Designing a minibinder for a bacterial DUF2470 domain-containing protein

Let us begin with a phenylalanine. It sits on a helix of our target, a bacterial DUF2470 domain-containing protein, and side chains from two helices of a 71-residue minibinder gather around its ring.

Here is the target: MAKKTLHTWEIDEIVQHMNEDHEDSLLLYARHHGGHTDAIEATLIDISQEACTLCIKALEGIKSVTIRLKRPVSDIKEAERGMVEMHFDALQGESFKSLERDLNAND

And here is the starting binder: MSEQQQLVEDFIELYKGYESGQMAAGFLRKLKANANKYSAKKLRRVLRKLGRIIEEQEKQFIAMKADFENN

Backbone model:
Amino acid sequence: MAKKTLHTWEIDEIVQHMNEDHEDSLLLYARHHGGHTDAIEATLIDISQEACTLCIKALEGIKSVTIRLKRPVSDIKEAERGMVEMHFDALQGESFKSLERDLNAND
Amino acid sequence: MSEQQQLVEDFIELYKGYESGQMAAGFLRKLKANANKYSAKKLRRVLRKLGRIIEEQEKQFIAMKADFENN
């Protein structure tokens, strides 16, 4: 049988692992992919095949944000790859903005 | 191929084995297509910055993958 969605135990494992070991990634997701540059803390509260939901803490309060995954995930390994990819997509995206400013500065 | 386009192409070839280099492929293809808008000196400066970023991110990428495999 083709598996198309995450089981509850897989969701729990992903959520626990990201919150215990990868708080820096979650914050980066909130700031870059979520657009909440004022976030000071982020936790993962849910993940589905196509999106993850963060609880973010900012100076003005607590809110949740949903971030669409670049590709669907159906097991823990796919989710892990997606989390690594999202991390480095965010880092490189900020770098590209800076490099484009350098290219366009002074003729 | 102009000097500017060759600089970008040489950079692409240099980092094609890096995961972080492959993530930059879209930026680099666009840069190569527009390379003649910029001086070779400016391109070298920008490409050196990008190279340092790719090398640092590759170390972080390898470390992060290892963390997932150990858990």

That phenylalanine is the target's F88. To one side lie its H17, H22 and V84; to the other, Q92, S95, F96, L99 and L103. The binder's third helix runs the length of this surface, with its second helix alongside. Every structure and outcome here is computed, with no binding experiment behind it. Each mutant is built on, and compared with, the best design so far, which we call the incumbent.

Mutant 1. Y38Q with V46N makes predicted binding weaker. In a binder loop, Q38 keeps the contact with target L103 and adds a hydrogen bond to its backbone, but binder K42 loses its hold on target L103 and A105. On the third helix, N46 puts an amide against target L99 and L103, which probably suit valine better. Either edit could be responsible.

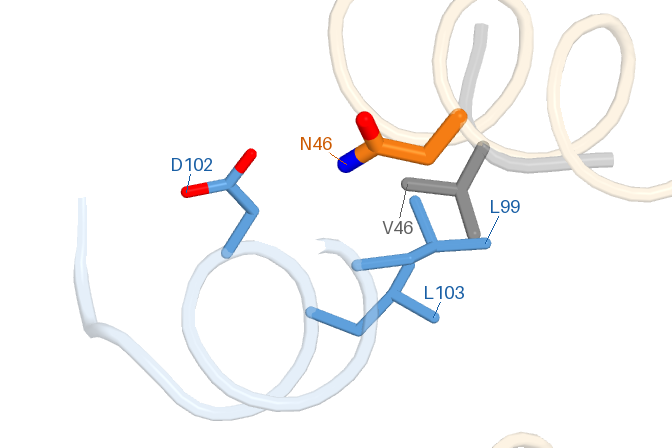
V46N beside target L99, D102 and L103, with the old side chain gray, the new one orange and the target's residues blue. Each close-up shows one of several predicted models, with close polar atoms joined by dashes; the text follows the consensus of the predictions, so the two can differ.

Mutant 2. With N71L, predicted affinity stays about the same. The binder's last residue still rests against target H17 and now reaches E80 too. Extra contact at a presumably mobile chain end seems to count for little, and we keep the starting design.

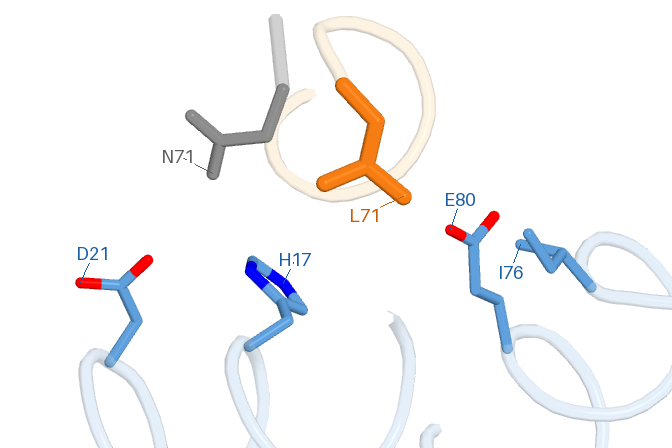
N71L with target H17, D21, I76 and E80.

Mutant 3. The prediction places F27Y above the incumbent. This second-helix ring still lies against target F96, L99 and E100, and its new hydroxyl forms a hydrogen bond to E100. Tyrosine plausibly suits a spot where hydrophobic surface meets a carboxylate. We carry Y27 forward.

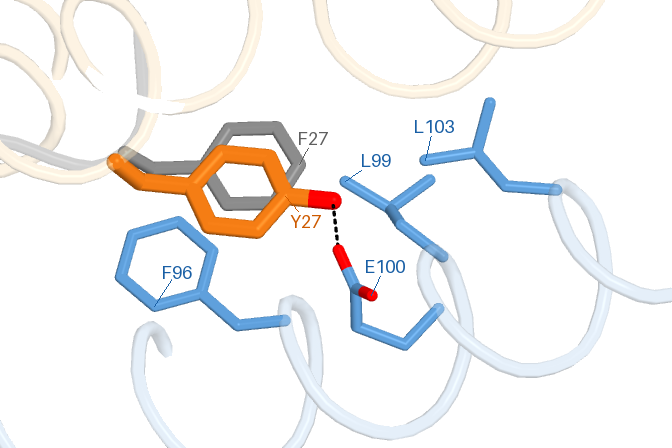
F27Y with target F96, L99, E100 and L103.

Mutant 4. M64F is expected to be detrimental to binding. The incumbent's methionine, on the third helix, nestles among target H22, V84 and H87. Phenylalanine touches these and F88 as well, so lost contact is not the explanation. Perhaps a flexible chain fits here better than a rigid ring.

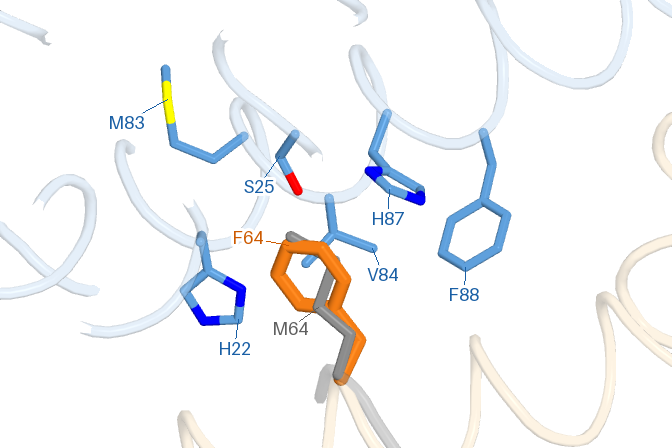
M64F among target H22, V84, H87 and F88.

Mutant 5. F61L makes modelled binding stronger. One turn before position 64, the phenylalanine meets target V84 and F88, whereas leucine meets only F88. The contacts do not explain the gain, though a smaller side chain may let the helix settle more comfortably. L61 joins Y27 in the incumbent.

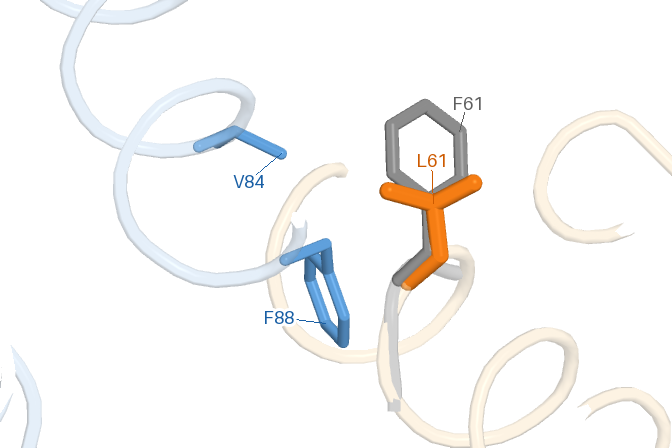
F61L with target V84 and F88.

Mutant 6. With Y27F and I53E, computed affinity is roughly retained. Position 27 gives up its hydrogen bond to target E100, and binder A24 loses a backbone bond to target Q92. Meanwhile, position 53 on the third helix trades nonpolar contact with target S95 for a hydrogen bond. Loss and gain may cancel, and neither edit is kept.

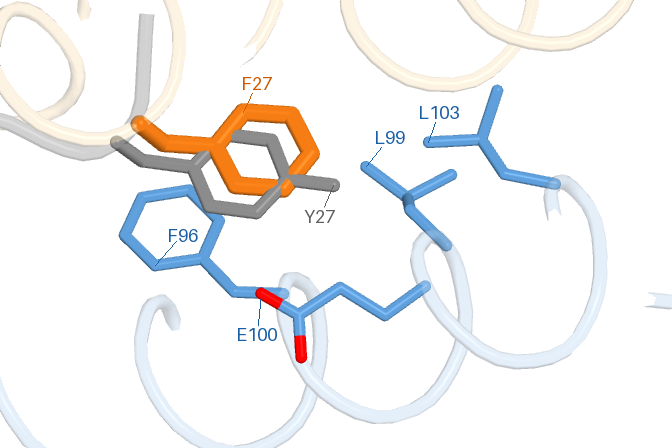
Y27F with target F96, L99, E100 and L103.

Mutant 7. The calculation puts L31Y with N71A far below the incumbent. Beforehand, L31 on the second helix leans on target L103, and N71 on target H17, at opposite ends of the site. The mutant cannot be placed reliably on the target, so we can neither read its contacts nor apportion the blame.

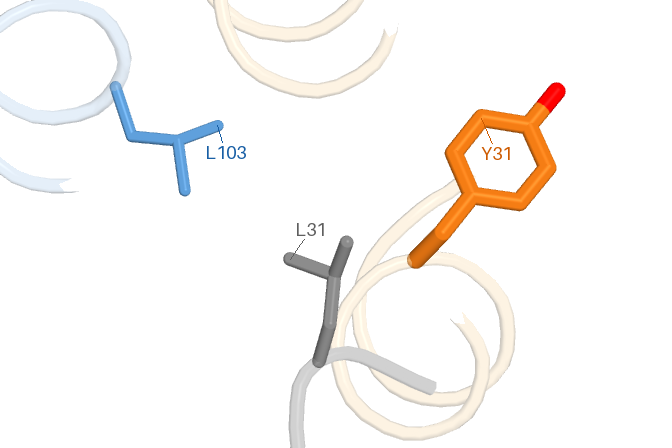
L31Y near target L103, with the mutant laid onto the earlier design's pose.

Mutant 8. Q57F with D67Y is predicted to be very harmful to binding. Both edits replace polar third-helix residues with aromatic ones. Q57 lies against target F88 and hydrogen-bonds to Q92, while D67 bonds to target H17 and H22. Losing those bonds could matter, but the new arrangement is too uncertain to tell us.

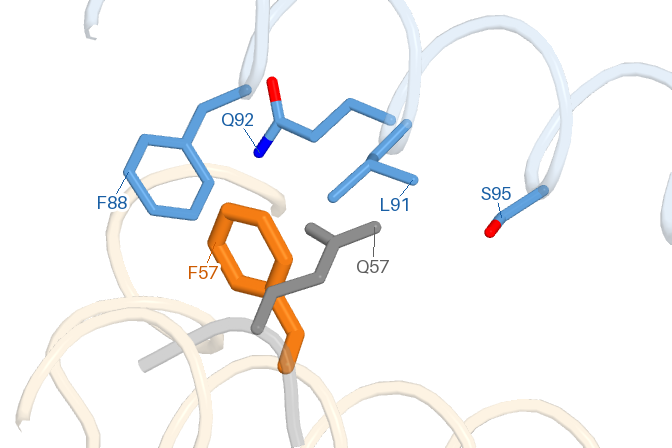
Q57F with target F88, L91, Q92 and S95.

Mutant 9. S20L makes predicted binding much weaker. This second-helix serine bonds to target Q92 through its backbone, which leucine could in principle do too. No trustworthy complex emerges, so we can only suspect that the position needs a small or polar side chain.

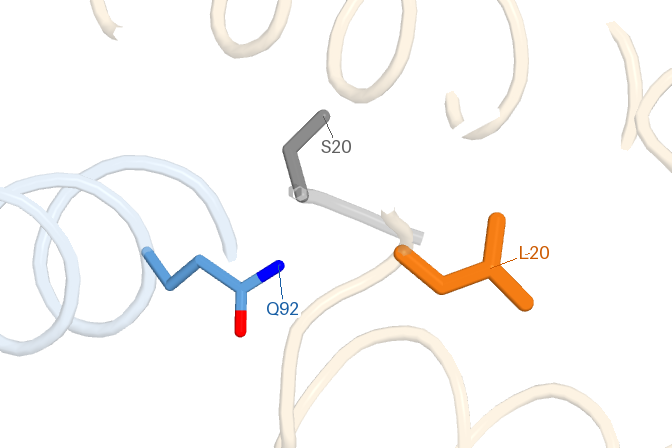
S20L near target Q92.

Mutant 10. With Y27T, modelled affinity falls. Threonine keeps contact with target F96 but no longer reaches L99 or E100, and the hydrogen bond goes too. Binder L50 now touches target F96, evidently without making up the difference. The reach of an aromatic ring appears to matter here.

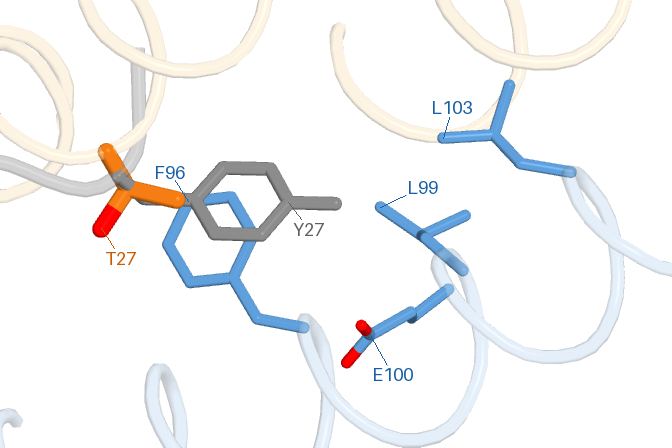
Y27T with target F96, L99, E100 and L103.

Mutant 11. The prediction ranks K42R with D67V far beneath the incumbent. Early in the third helix, arginine preserves lysine's hydrogen bonds to the backbone of target L103 and A105 and adds a salt bridge to target D107. Valine, however, drops the bonds to target H17 and H22 and finds no lasting partner. That casts suspicion on D67V, although neither edit is tested alone.

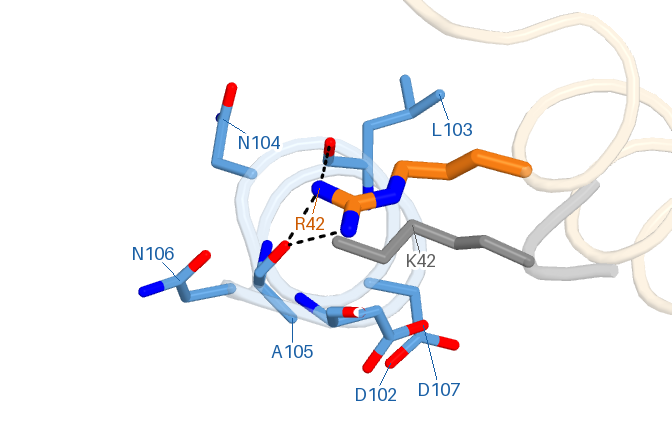
K42R with target residues D102 through D107.

Mutant 12. L31V with L43Y is expected to hurt binding. The shorter valine slips away from target L103, while tyrosine on the third helix settles against that same leucine, which L43 only grazes. Binder Y38 also gains a hydrogen bond to target N104. The exchange does not pay, and we cannot separate the two effects.

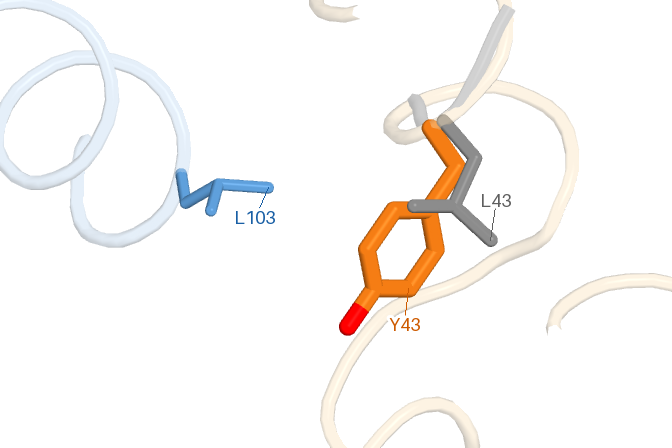
L43Y beside target L103.

Mutant 13. K42W makes computed binding far weaker. Tryptophan lies against target D102 and L103, but lysine's hydrogen bonds to the backbone of target L103 and A105 disappear. A target helix ends here, and the free carbonyls at such an end probably favor a flexible, positively charged donor over a bulky ring.

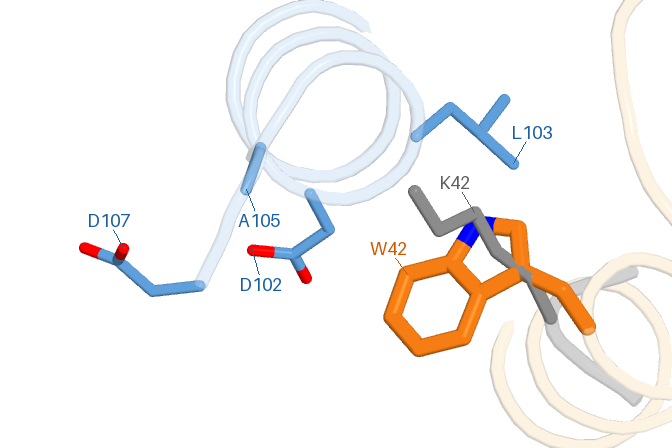
K42W with target D102, L103, A105 and D107.

Mutant 14. With Q57R and F68L, predicted affinity drops sharply. In the incumbent, F68, late in the third helix, spans target H17, M18, H22, E80 and V84, and Q57 engages target F88 and Q92. Leucine may underfill the first patch, or arginine may crowd the second. Without a dependable structure for the mutant, both remain guesses.

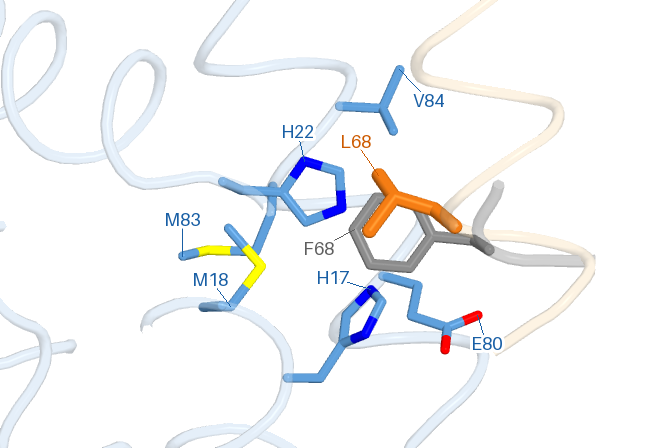
F68L among target H17, M18, H22, E80 and V84.

Mutant 15. The calculation places I53H with D67S above the incumbent. Histidine keeps isoleucine's contact with target S95 and adds a hydrogen bond to it, while nearby binder Q57 gains a bond to S95 and contact with target L91. Serine gives up aspartate's bond to target H17 but keeps the one to H22, and it removes a negative charge close to target D21. Better bonding, less repulsion or both may help, and we carry both edits forward.

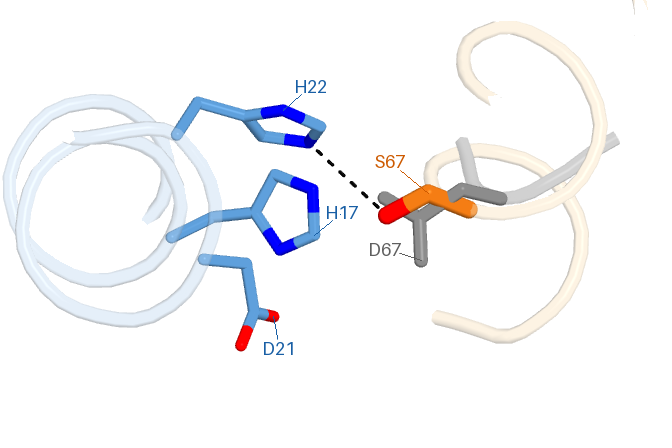
D67S with target H17, D21 and H22.

Mutant 16. S67R is predicted to be strongly detrimental. Locally it looks attractive: arginine bonds to target H22 and the backbone of target D21, and forms a salt bridge with target D24. Farther away, though, binder A24 loses its backbone bond to target Q92, and binder K49 and H53 no longer nestle against target L99 and S95, respectively. Accommodating the long side chain may shift the whole binder.

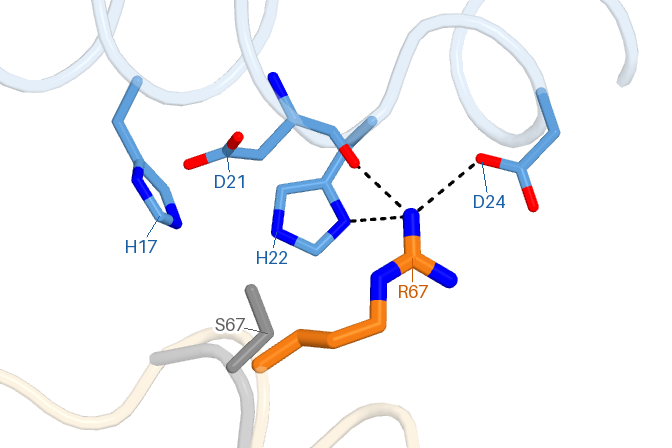
S67R with target H17, D21, H22 and D24.

Mutant 17. L31P makes modelled binding weaker. In this incumbent L31 only brushes target L103, and proline actually makes fuller contact. Yet binder S20 and A24 lose their backbone bonds to target Q92, and binder M23 leaves target F88. Proline cannot donate a helical hydrogen bond, so it plausibly distorts the second helix, which carries all these residues.

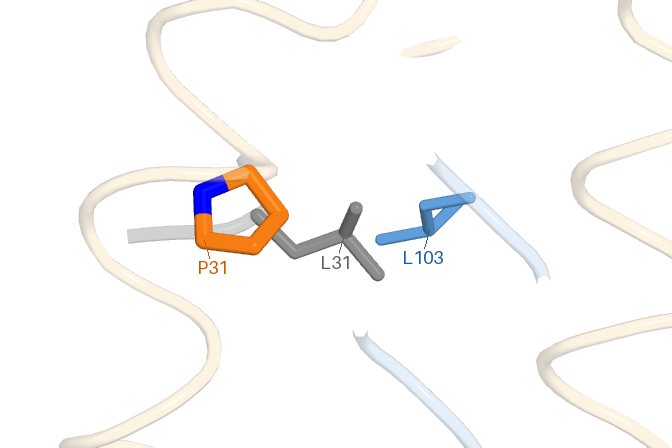
L31P near target L103, with the old binder laid onto the new pose.

The best design overall is therefore mutant 15, which carries F27Y, I53H, F61L and D67S and is predicted to bind far better than the start, with a confidently modelled interface.

Here is its sequence: MSEQQQLVEDFIELYKGYESGQMAAGYLRKLKANANKYSAKKLRRVLRKLGRHIEEQEKQLIAMKASFENN

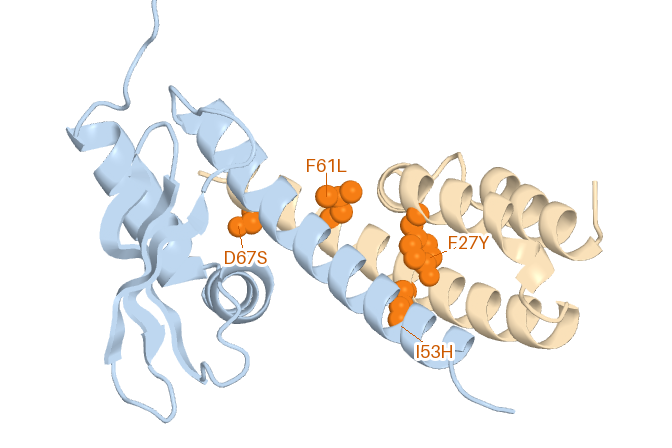
The whole final complex, with the target pale blue, the binder pale orange and the side chains that differ from the start as orange spheres.

So what does this target want from a binder? Around its F88 and the neighboring H22 and V84, the predictions favor hydrophobic side chains of moderate size, with leucine at binder position 61 and methionine at 64 each preferred to phenylalanine. Binder M23, Q57 and F68 also carry this region, though none is tested alone. Toward target F96, L99 and L103, they favor an aromatic ring at 27, ideally a tyrosine that bonds to target E100, and lysine at 42 for the target's backbone, with nonpolar V46 and L50 retained in support. On the evidence of paired edits, they also favor a hydrogen-bonding residue at 53 and a small, neutral, polar one at 67.

The predictions argue against leucine at 20, threonine at 27, proline at 31, tryptophan at 42 and arginine at 67. They also warn us against judging an edit by its new contacts alone: even an added salt bridge can come with weaker predicted binding when the rest of the interface gives way.